An arginine in the target's last helix, next to an isoleucine and just ahead of the C-terminal tail, gave this site a positive charge beside a hydrophobic foothold. The target was a PucR family transcriptional regulator from Mycobacteriales, possibly just one domain of it, and the binder was a nanobody.

Target sequence: MPLVLVHAPDAARGLAEAVLGPVLELPGEDRDTLLETLDQWFDCGGSNTEVAQRLNYHRNTIHQRLRRIETLTGRRCADPKSAAELYIALRAIRLDS

Starting nanobody: DVQLQASGGGSVQAGGSLRLSCVASQNVSKFYLIGWYRQVPGSQRERVALIFLRSPEYAGSVEGRFTISRDNAKNSIYLQMNNLKPEDSAVYYCRATSSRAYWGQGTQVTVSS

Predicted complex (target, then binder):
């Protein structure tokens, strides 16, 4: 958990909305599917194959979901700066209090 | 708008158990984050337990004793509290997040020695 976000919950909510807002606004099942895919993608070190194995999906499905996240957020997973923003926003969701 | 109704609090001796319930006025499957917080008068509200999607997380002080769960069919969020200690005495609030965060009004838990 990023330490600075623990001390600034309003900023954490703002960051999550600024980066992941378009995903967070999706209908519940779609939203949850994309959030889970992204969360697992980071936990698997960026391995689409490992995410597919963990979630029991075809690798092409994981690829398509990540591309959809990239389209919605304007951030590329392969770009380290964009990936860092996605990661921090994903963690910030948990700190909204 | 979503309303959350918290219940299940009460008085119990140390070592006892309580189960808190929180009933939502809308389908709880809409929430990507649900949780329980607690507050002692004069202190800040603290996170006790949460579920992000399907993953539970707990404060260190309650891990192994408390279990958070969700029942989408009953539009309910639960906190099973076992091996209660006097330090667990507080008002407990449920929280659920979708487009915005919603809070229940709280339920009092009192644990006597």
């Amino acid at each position: 958990m990023p330490l600075v976000l623990v001390h600034a919950p309003d900023a954490a909510r703002g960051l999550a909305e600024a980066v992941l807002g378009p995903v967070l606004e999706l209908p519940g099942e779609d939203r949850d599917t994309l959030l889970e895919t992204l969360d697992q993608w980071f936990d698997c070190g960026g391995s689409n194959t490992e995410v597919a194995q963990r979630l029991n999906y075809h690798r092409n499905t994981i690829h398509q979901r990540l591309r959809r996240i990239e389209t919605l957020t304007g951030r590329r997973c392969a770009d380290p700066k964009s990936a860092a923003e996605l990661y921090i926003a994903l963690r910030a969701i948990r700190l909204d209090s | 708008d979503v309303q959350l109704q918290a219940s299940g609090g009460g008085s119990v001796q140390a070592g006892g158990s309580l189960r808190l319930s929180c009933v939502a006025s809308q389908n709880v499957s809409k929430f990507y984050l649900i949780g329980w917080y607690r507050q002692v008068p004069g202190s800040q509200r603290e996170r006790v337990a949460l579920i992000f999607l399907r993953s539970p997380e707990y404060a260190g002080s309650v891990e192994g004793r408390f279990t958070i769960s969700r029942d989408n069919a009953k539009n309910s969020i639960y906190l099973q509290m076992n091996n209660l200690k006097p330090e667990d005495s507080a008002v407990y609030y449920c929280r659920a997040t979708s487009s915005r965060a919603y809070w229940g009004q709280g339920t009092q838990v009192t644990v006597s020695s």

Numbering runs sequentially along each chain and follows no antibody scheme. All structures and binding outcomes were computed, and none was checked by experiment.

At the start, the nanobody's Tyr32 in CDR1 and Phe52 in CDR2 lay against the target's Ile93. The target's Arg94, the arginine beside it, formed a salt bridge with CDR2 Glu57 and took a backbone hydrogen bond from framework Arg47. This starting nanobody served as the working design, to which a script applied mutations.

The first variant was R95P. In CDR3, Arg95 had made a salt bridge and a backbone hydrogen bond with the target's Asp96, although it sat near the like charge of Arg13. Predicted binding was sharply reduced, and no reliable pose emerged. Proline can make neither interaction and also restricts the backbone, so either effect could have been responsible.

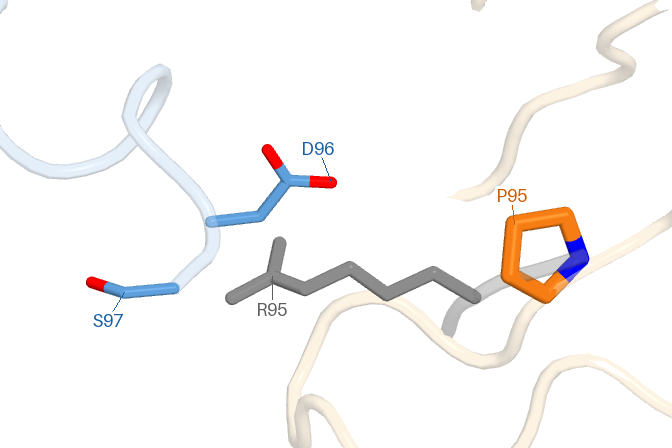
R95P beside the target's Asp96 and Ser97, with the old side chain in gray, the new one in orange and target residues in blue. The close-ups each come from a single predicted structure, whose polar contacts are dashed; the text follows the consensus of the predictions, so the two can differ.

S29G/Y32N/L53N/E57D altered CDR1 and CDR2. Tyr32 had rested on the target's Leu24, Arg31, Leu35 and Ile93, and Leu53 on Asp32, Leu35 and Glu36; Glu57 had paired with Arg94, while Ser29 only grazed the surface. The variant came out far behind in the prediction and could not be placed with confidence. The asparagines probably gave up hydrophobic packing, and aspartate shortened the reach toward Arg94.

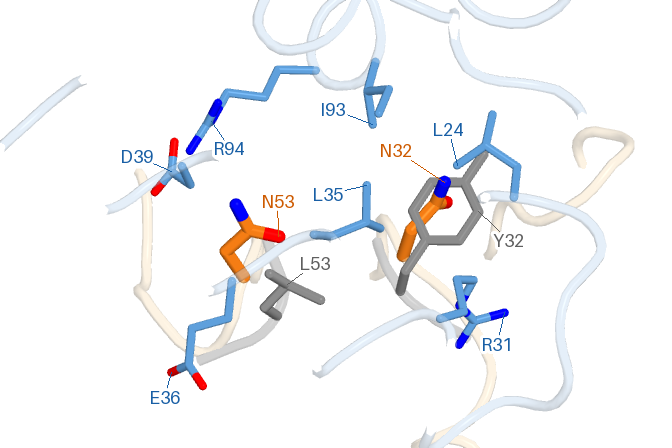
Y32N and L53N laid onto the earlier pose, near the target's Leu24, Leu35 and Ile93.

F52D/L53N/R54Y/E57Y concentrated on CDR2, where Phe52 had covered the target's Ile93 and Arg94, Leu53 had met Leu35, and Arg54 and Glu57 had paired with Glu36 and Arg94, respectively. Predicted binding fell steeply, leaving the pose uncertain. Replacing both charged partners while putting a carboxylate where a ring had been offered several plausible causes.

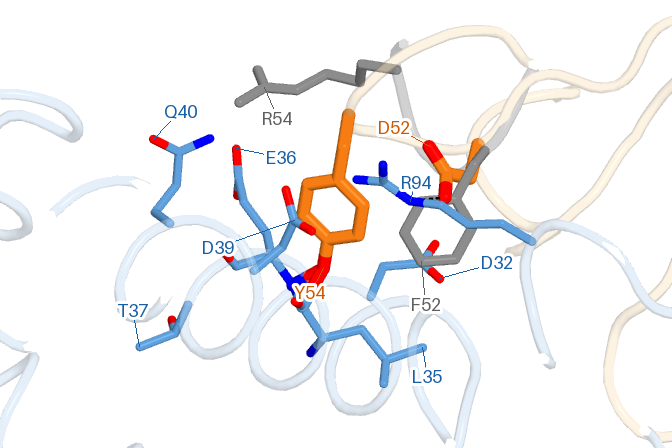
F52D and R54Y with the target's Leu35, Glu36 and Arg94.

Y32D/L53F/R100K changed the tyrosine on the target's hydrophobic patch, the leucine beside its Asp32 and Glu36, and a CDR3 arginine with no lasting contact. This variant finished well behind in the prediction, without a credible pose. Aspartate would be costly to bury among leucine and isoleucine side chains, and phenylalanine may have crowded position 53.

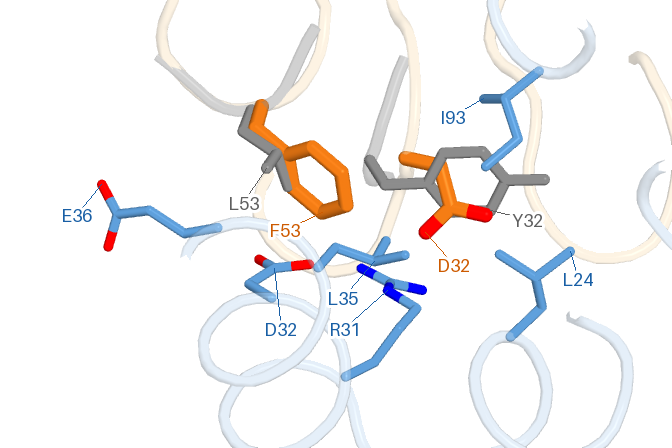
Y32D and L53F laid onto the earlier pose, with the target's Leu24, Leu35, Glu36 and Ile93.

In L33H/L53E/T97I/S99Y, only Leu53 had been firmly engaged. Leu33 had brushed the target's Ile93 and Arg94, and CDR3 Thr97 and Ser99 had no steady partners. Predicted binding was greatly reduced, and the complex was poorly defined. A glutamate facing the target's Asp32 and Glu36 suggested repulsion, though it was not tested alone.

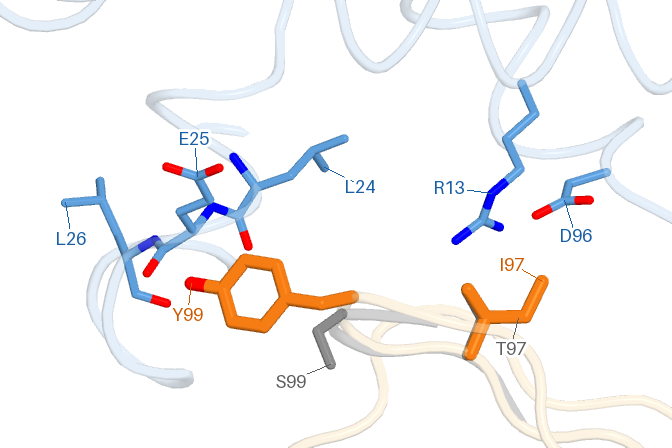
S99Y and T97I laid onto the earlier pose, near the target's Arg13, Leu24 and Glu25.

Y32L/F52L/S98N replaced both rings on the target's Ile93, along with a CDR3 serine at the fringe of its Arg31. The prediction put this variant far behind and settled on no convincing pose. Leucine preserved hydrophobicity, which hinted that the breadth or flatness of the rings mattered too.

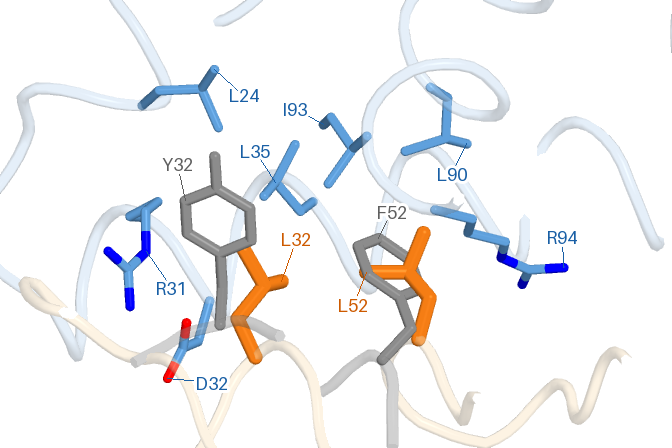
Y32L and F52L with the target's Leu24, Arg31, Ile93 and Arg94.

S29G/Y32D/L33T/S99L combined a change at the well-packed Tyr32 with changes at Ser29, Leu33 and Ser99, which had touched the target lightly or not steadily. Predicted binding dropped heavily, with no dependable pose. Exchanging the ring for a charge was the likeliest cause, though glycine could also have loosened CDR1.

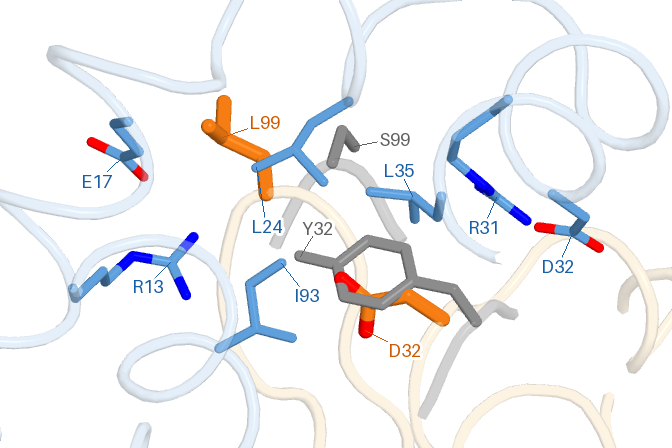
Y32D and S99L laid onto the earlier pose, near the target's Glu17, Leu24 and Ile93.

E57L/R95Y/S99F/A101L replaced the partners of the target's Arg94 and Asp96, plus Ser99 and Ala101, which had no persistent contacts. The variant came out a long way behind in the prediction, its position unresolved. The loss of both salt bridges may have outweighed anything the added hydrophobic side chains offered.

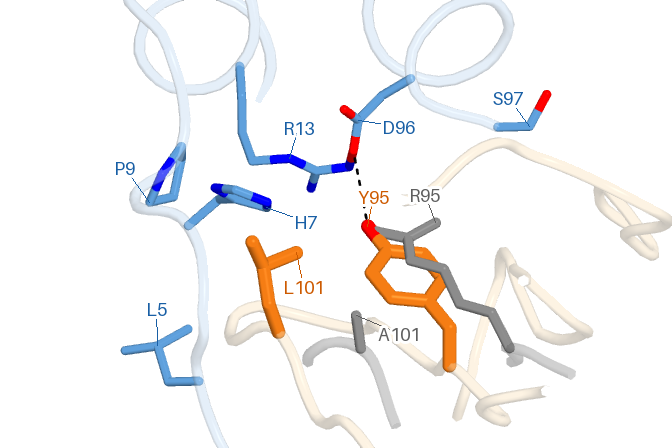
R95Y and A101L with the target's Arg13, Asp96 and Ser97.

Y32V/F52H/L53R changed the residues that together had covered the target's Leu35 and Ile93. Predicted binding was much reduced, and no trustworthy pose was found. Arginine might have complemented the target's acids near position 53, but it added bulk, while valine and histidine offered less hydrophobic surface than the residues they replaced.

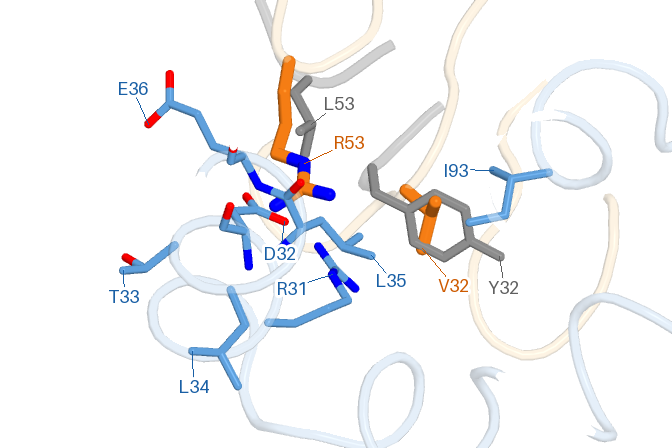
Y32V and L53R laid onto the earlier pose, with the target's Asp32, Leu35, Glu36 and Ile93.

F31Q/L53I/R95A involved Phe31, which had skimmed the target's Arg31; Leu53, on the helix bearing Leu35; and Arg95, the partner of Asp96. It fell far behind in the prediction and lacked a well-defined pose. Losing the arginine's interactions would fit the proline result, although the other mutations could have contributed.

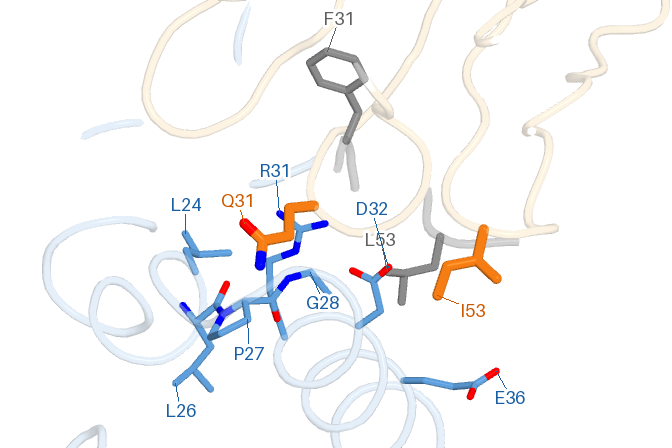
L53I and F31Q laid onto the earlier pose, near the target's Arg31, Asp32 and Glu36.

L53A shortened the CDR2 leucine that had lain across the target's Asp32, Leu35 and Glu36. Predicted binding was improved, and this became the working design. Alanine still touched Asp32 and Glu36. The nanobody's Ser29 and Phe31 gained backbone hydrogen bonds with the target's Arg31, and Arg54 gained a salt bridge to Glu29, while Tyr32 lost contact with Leu35. The smaller side chain probably let the loops settle more closely against this helix.

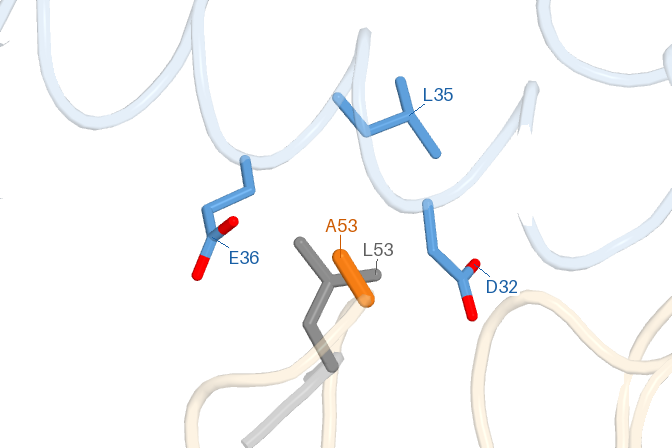
L53A with the target's Asp32, Leu35 and Glu36.

S29L/F31M/A53R changed both residues that had just gained bonds to the target's Arg31, together with the alanine against Asp32 and Glu36. Predicted binding was severely reduced, and the pose became unreliable. Backbone bonds can survive a change of side chain, so crowding by arginine at position 53 was a reasonable suspect, though an altered CDR1 shape was also possible.

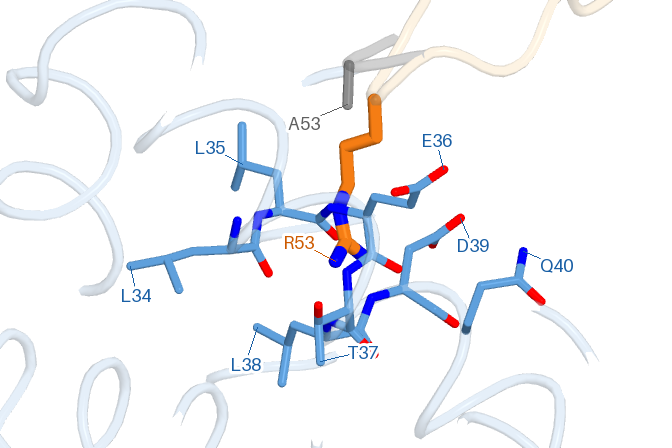
A53R laid onto the earlier pose, near the target's Leu35, Glu36 and Asp39.

L33A/I34L/P56L lay at the margins: Leu33 had only glanced off the target's Ile93, and Ile34 and Pro56 had no steady contact. The variant came out ahead in the prediction, and all three mutations were carried forward. The new side chains hardly met the target, but the nanobody's Tyr37 now hydrogen-bonded to the backbone of the target's Ser97, with Arg47 and Leu50 also lying against that residue. Phe52 lost its contact with Leu35. Trimming position 33 may have made room for the target's tail, but no mutation could be credited individually.

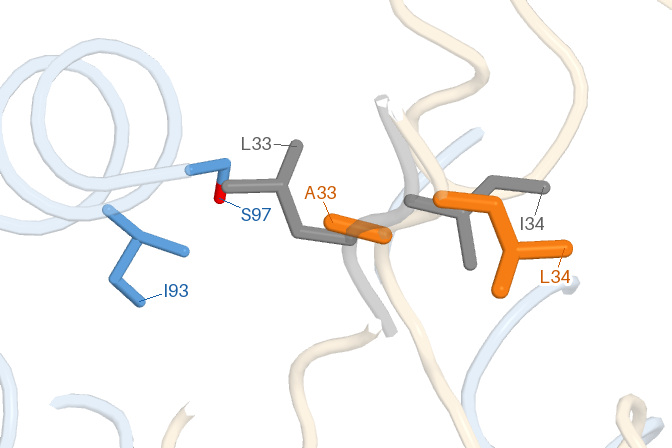
L33A and I34L with the target's Ile93 and Ser97.

Y32W enlarged the ring resting on the target's Leu24, Arg31 and Ile93. Predicted binding was strongly reduced. Tryptophan reached the same residues, but the pose shifted: Arg47 and Leu50 came away from the target's Ser97, and CDR2 Ser55 lost a hydrogen bond to Arg94. The larger ring apparently fitted only at the expense of contacts elsewhere.

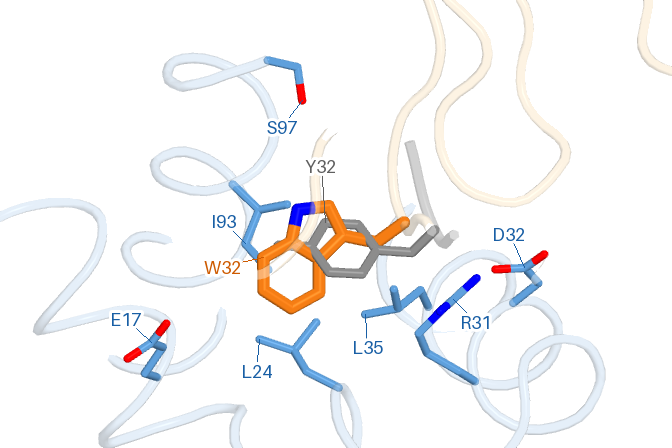
Y32W with the target's Leu24, Arg31, Ile93 and Ser97.

S98R replaced a CDR3 serine that had no regular partner on the target. Predicted binding was essentially unchanged, and the working design kept its serine. The arginine found no steady contact either, which probably explained why it mattered so little.

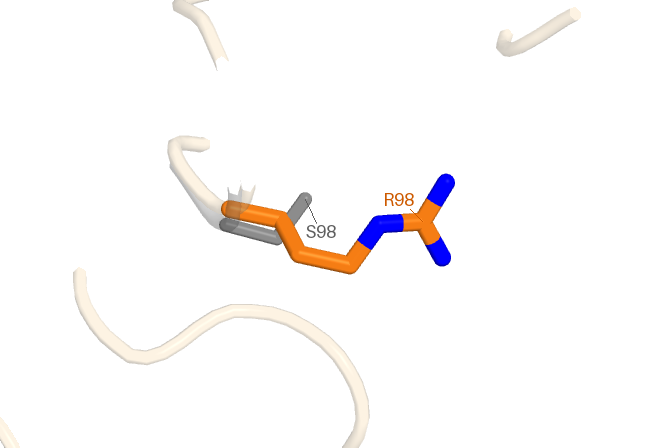
S98R, with no target residue close enough to be drawn.

A33T/F52L/R54M/R95K changed Ala33, at the edge of the target's Ser97, and three well-connected residues. Phe52 had covered Leu90, Ile93 and Arg94; Arg54 had bridged Glu29 and Glu36 and hydrogen-bonded to Thr33; Arg95 had held Asp96 and Ser97. The variant trailed far behind in the prediction, with no secure pose. Methionine could not replace the polar interactions of Arg54, and lysine, despite its charge, might not reproduce the hydrogen bonds of Arg95.

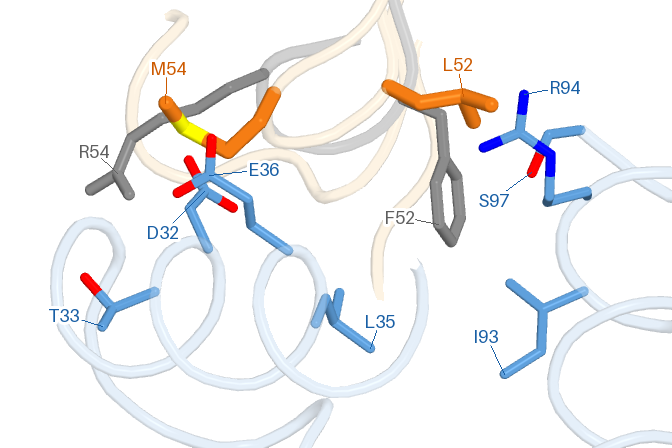
R54M and F52L laid onto the earlier pose, with the target's Thr33, Glu36, Ile93 and Arg94.

F31Y/Y32R/R54Y/S55Y altered Phe31 and Tyr32, both at the target's Arg31, as well as Arg54 on the acidic patch and Ser55 at Arg94. Predicted binding declined steeply, and the nanobody could not be positioned reliably. Arginine at position 32 would have faced a like charge, while tyrosine at 54 could form no salt bridges; either might have been enough.

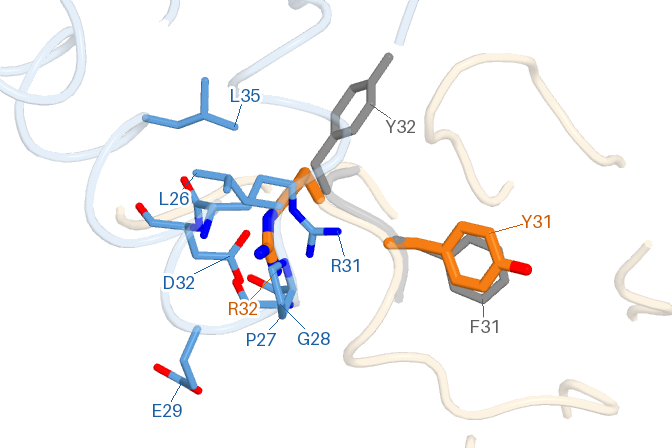
Y32R and F31Y laid onto the earlier pose, near the target's Glu29, Arg31 and Leu35.

K30Y/S98R/S99F/A101S changed CDR1 Lys30, which had a backbone hydrogen bond with the target's Arg31, and three CDR3 residues without stable contacts. It came out ahead in the prediction and became the working design. Tyr30 kept the backbone bond, and Phe99 lay along the target's Glu17, Gly21, Leu24 and Glu25. Arg98 sat near the like charge of Arg31, Ser101 just brushed Arg13, and Arg47 lost its packing on Ser97.

The phenylalanine was the most plausible contributor, since a helical glycine leaves room for a ring and the neighbouring leucine offers hydrophobic surface. It was not isolated, however, and earlier variants with large residues at position 99 had fallen behind, perhaps because they also changed Tyr32, Leu53 or Arg95.

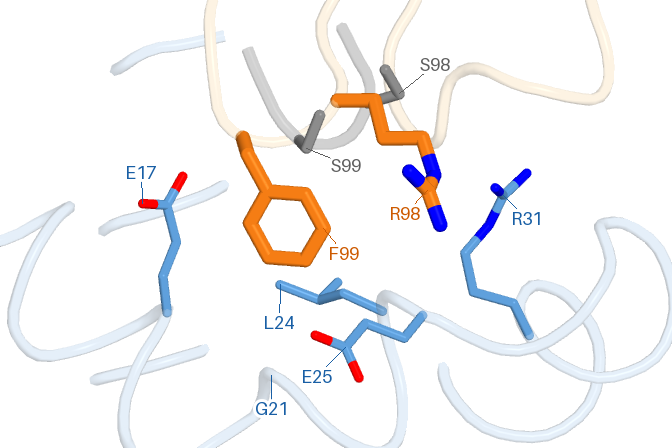
S99F and S98R with the target's Glu17, Gly21, Leu24, Glu25 and Arg31.

The best design overall carried K30Y/L33A/I34L/L53A/P56L/S98R/S99F/A101S. It came out far ahead of the starting nanobody in the prediction, with a confidently modelled interface.

Final nanobody: DVQLQASGGGSVQAGGSLRLSCVASQNVSYFYALGWYRQVPGSQRERVALIFARSLEYAGSVEGRFTISRDNAKNSIYLQMNNLKPEDSAVYYCRATRFRSYWGQGTQVTVSS

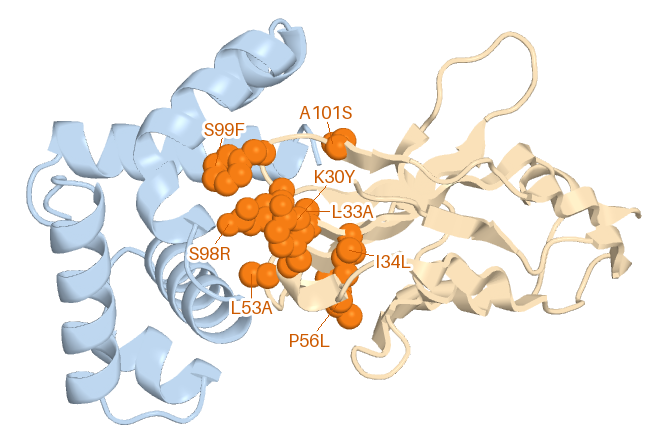
The final complex, with the target in pale blue, the nanobody in pale orange and the side chains that differ from the start as orange spheres.

For this target, the predictions favor an aromatic core: nanobody Tyr32 on the target's Leu24, Arg31 and Ile93, and Phe52 on Leu35, Leu90, Ile93 and Arg94. Around it they favor matched polar partners, with Arg54 facing the target's Glu29 and Glu36, Arg95 facing Asp96, and Ser55 and Glu57 facing Arg94. Backbone hydrogen bonds linked nanobody positions 29 to 31 with the target's Arg31, while Tyr37 and Leu50 met its terminal Ser97.

They also favor a small side chain at position 53 and, less certainly, a small one at 33 and a phenylalanine at 99, over the target's Gly21. The clearest things to avoid are tryptophan at 32 and proline at 95, each tested alone. On the evidence of combined mutations, the predictions also weigh against giving up the rings at 32 and 52, restoring bulk at 53, or removing the salt bridges.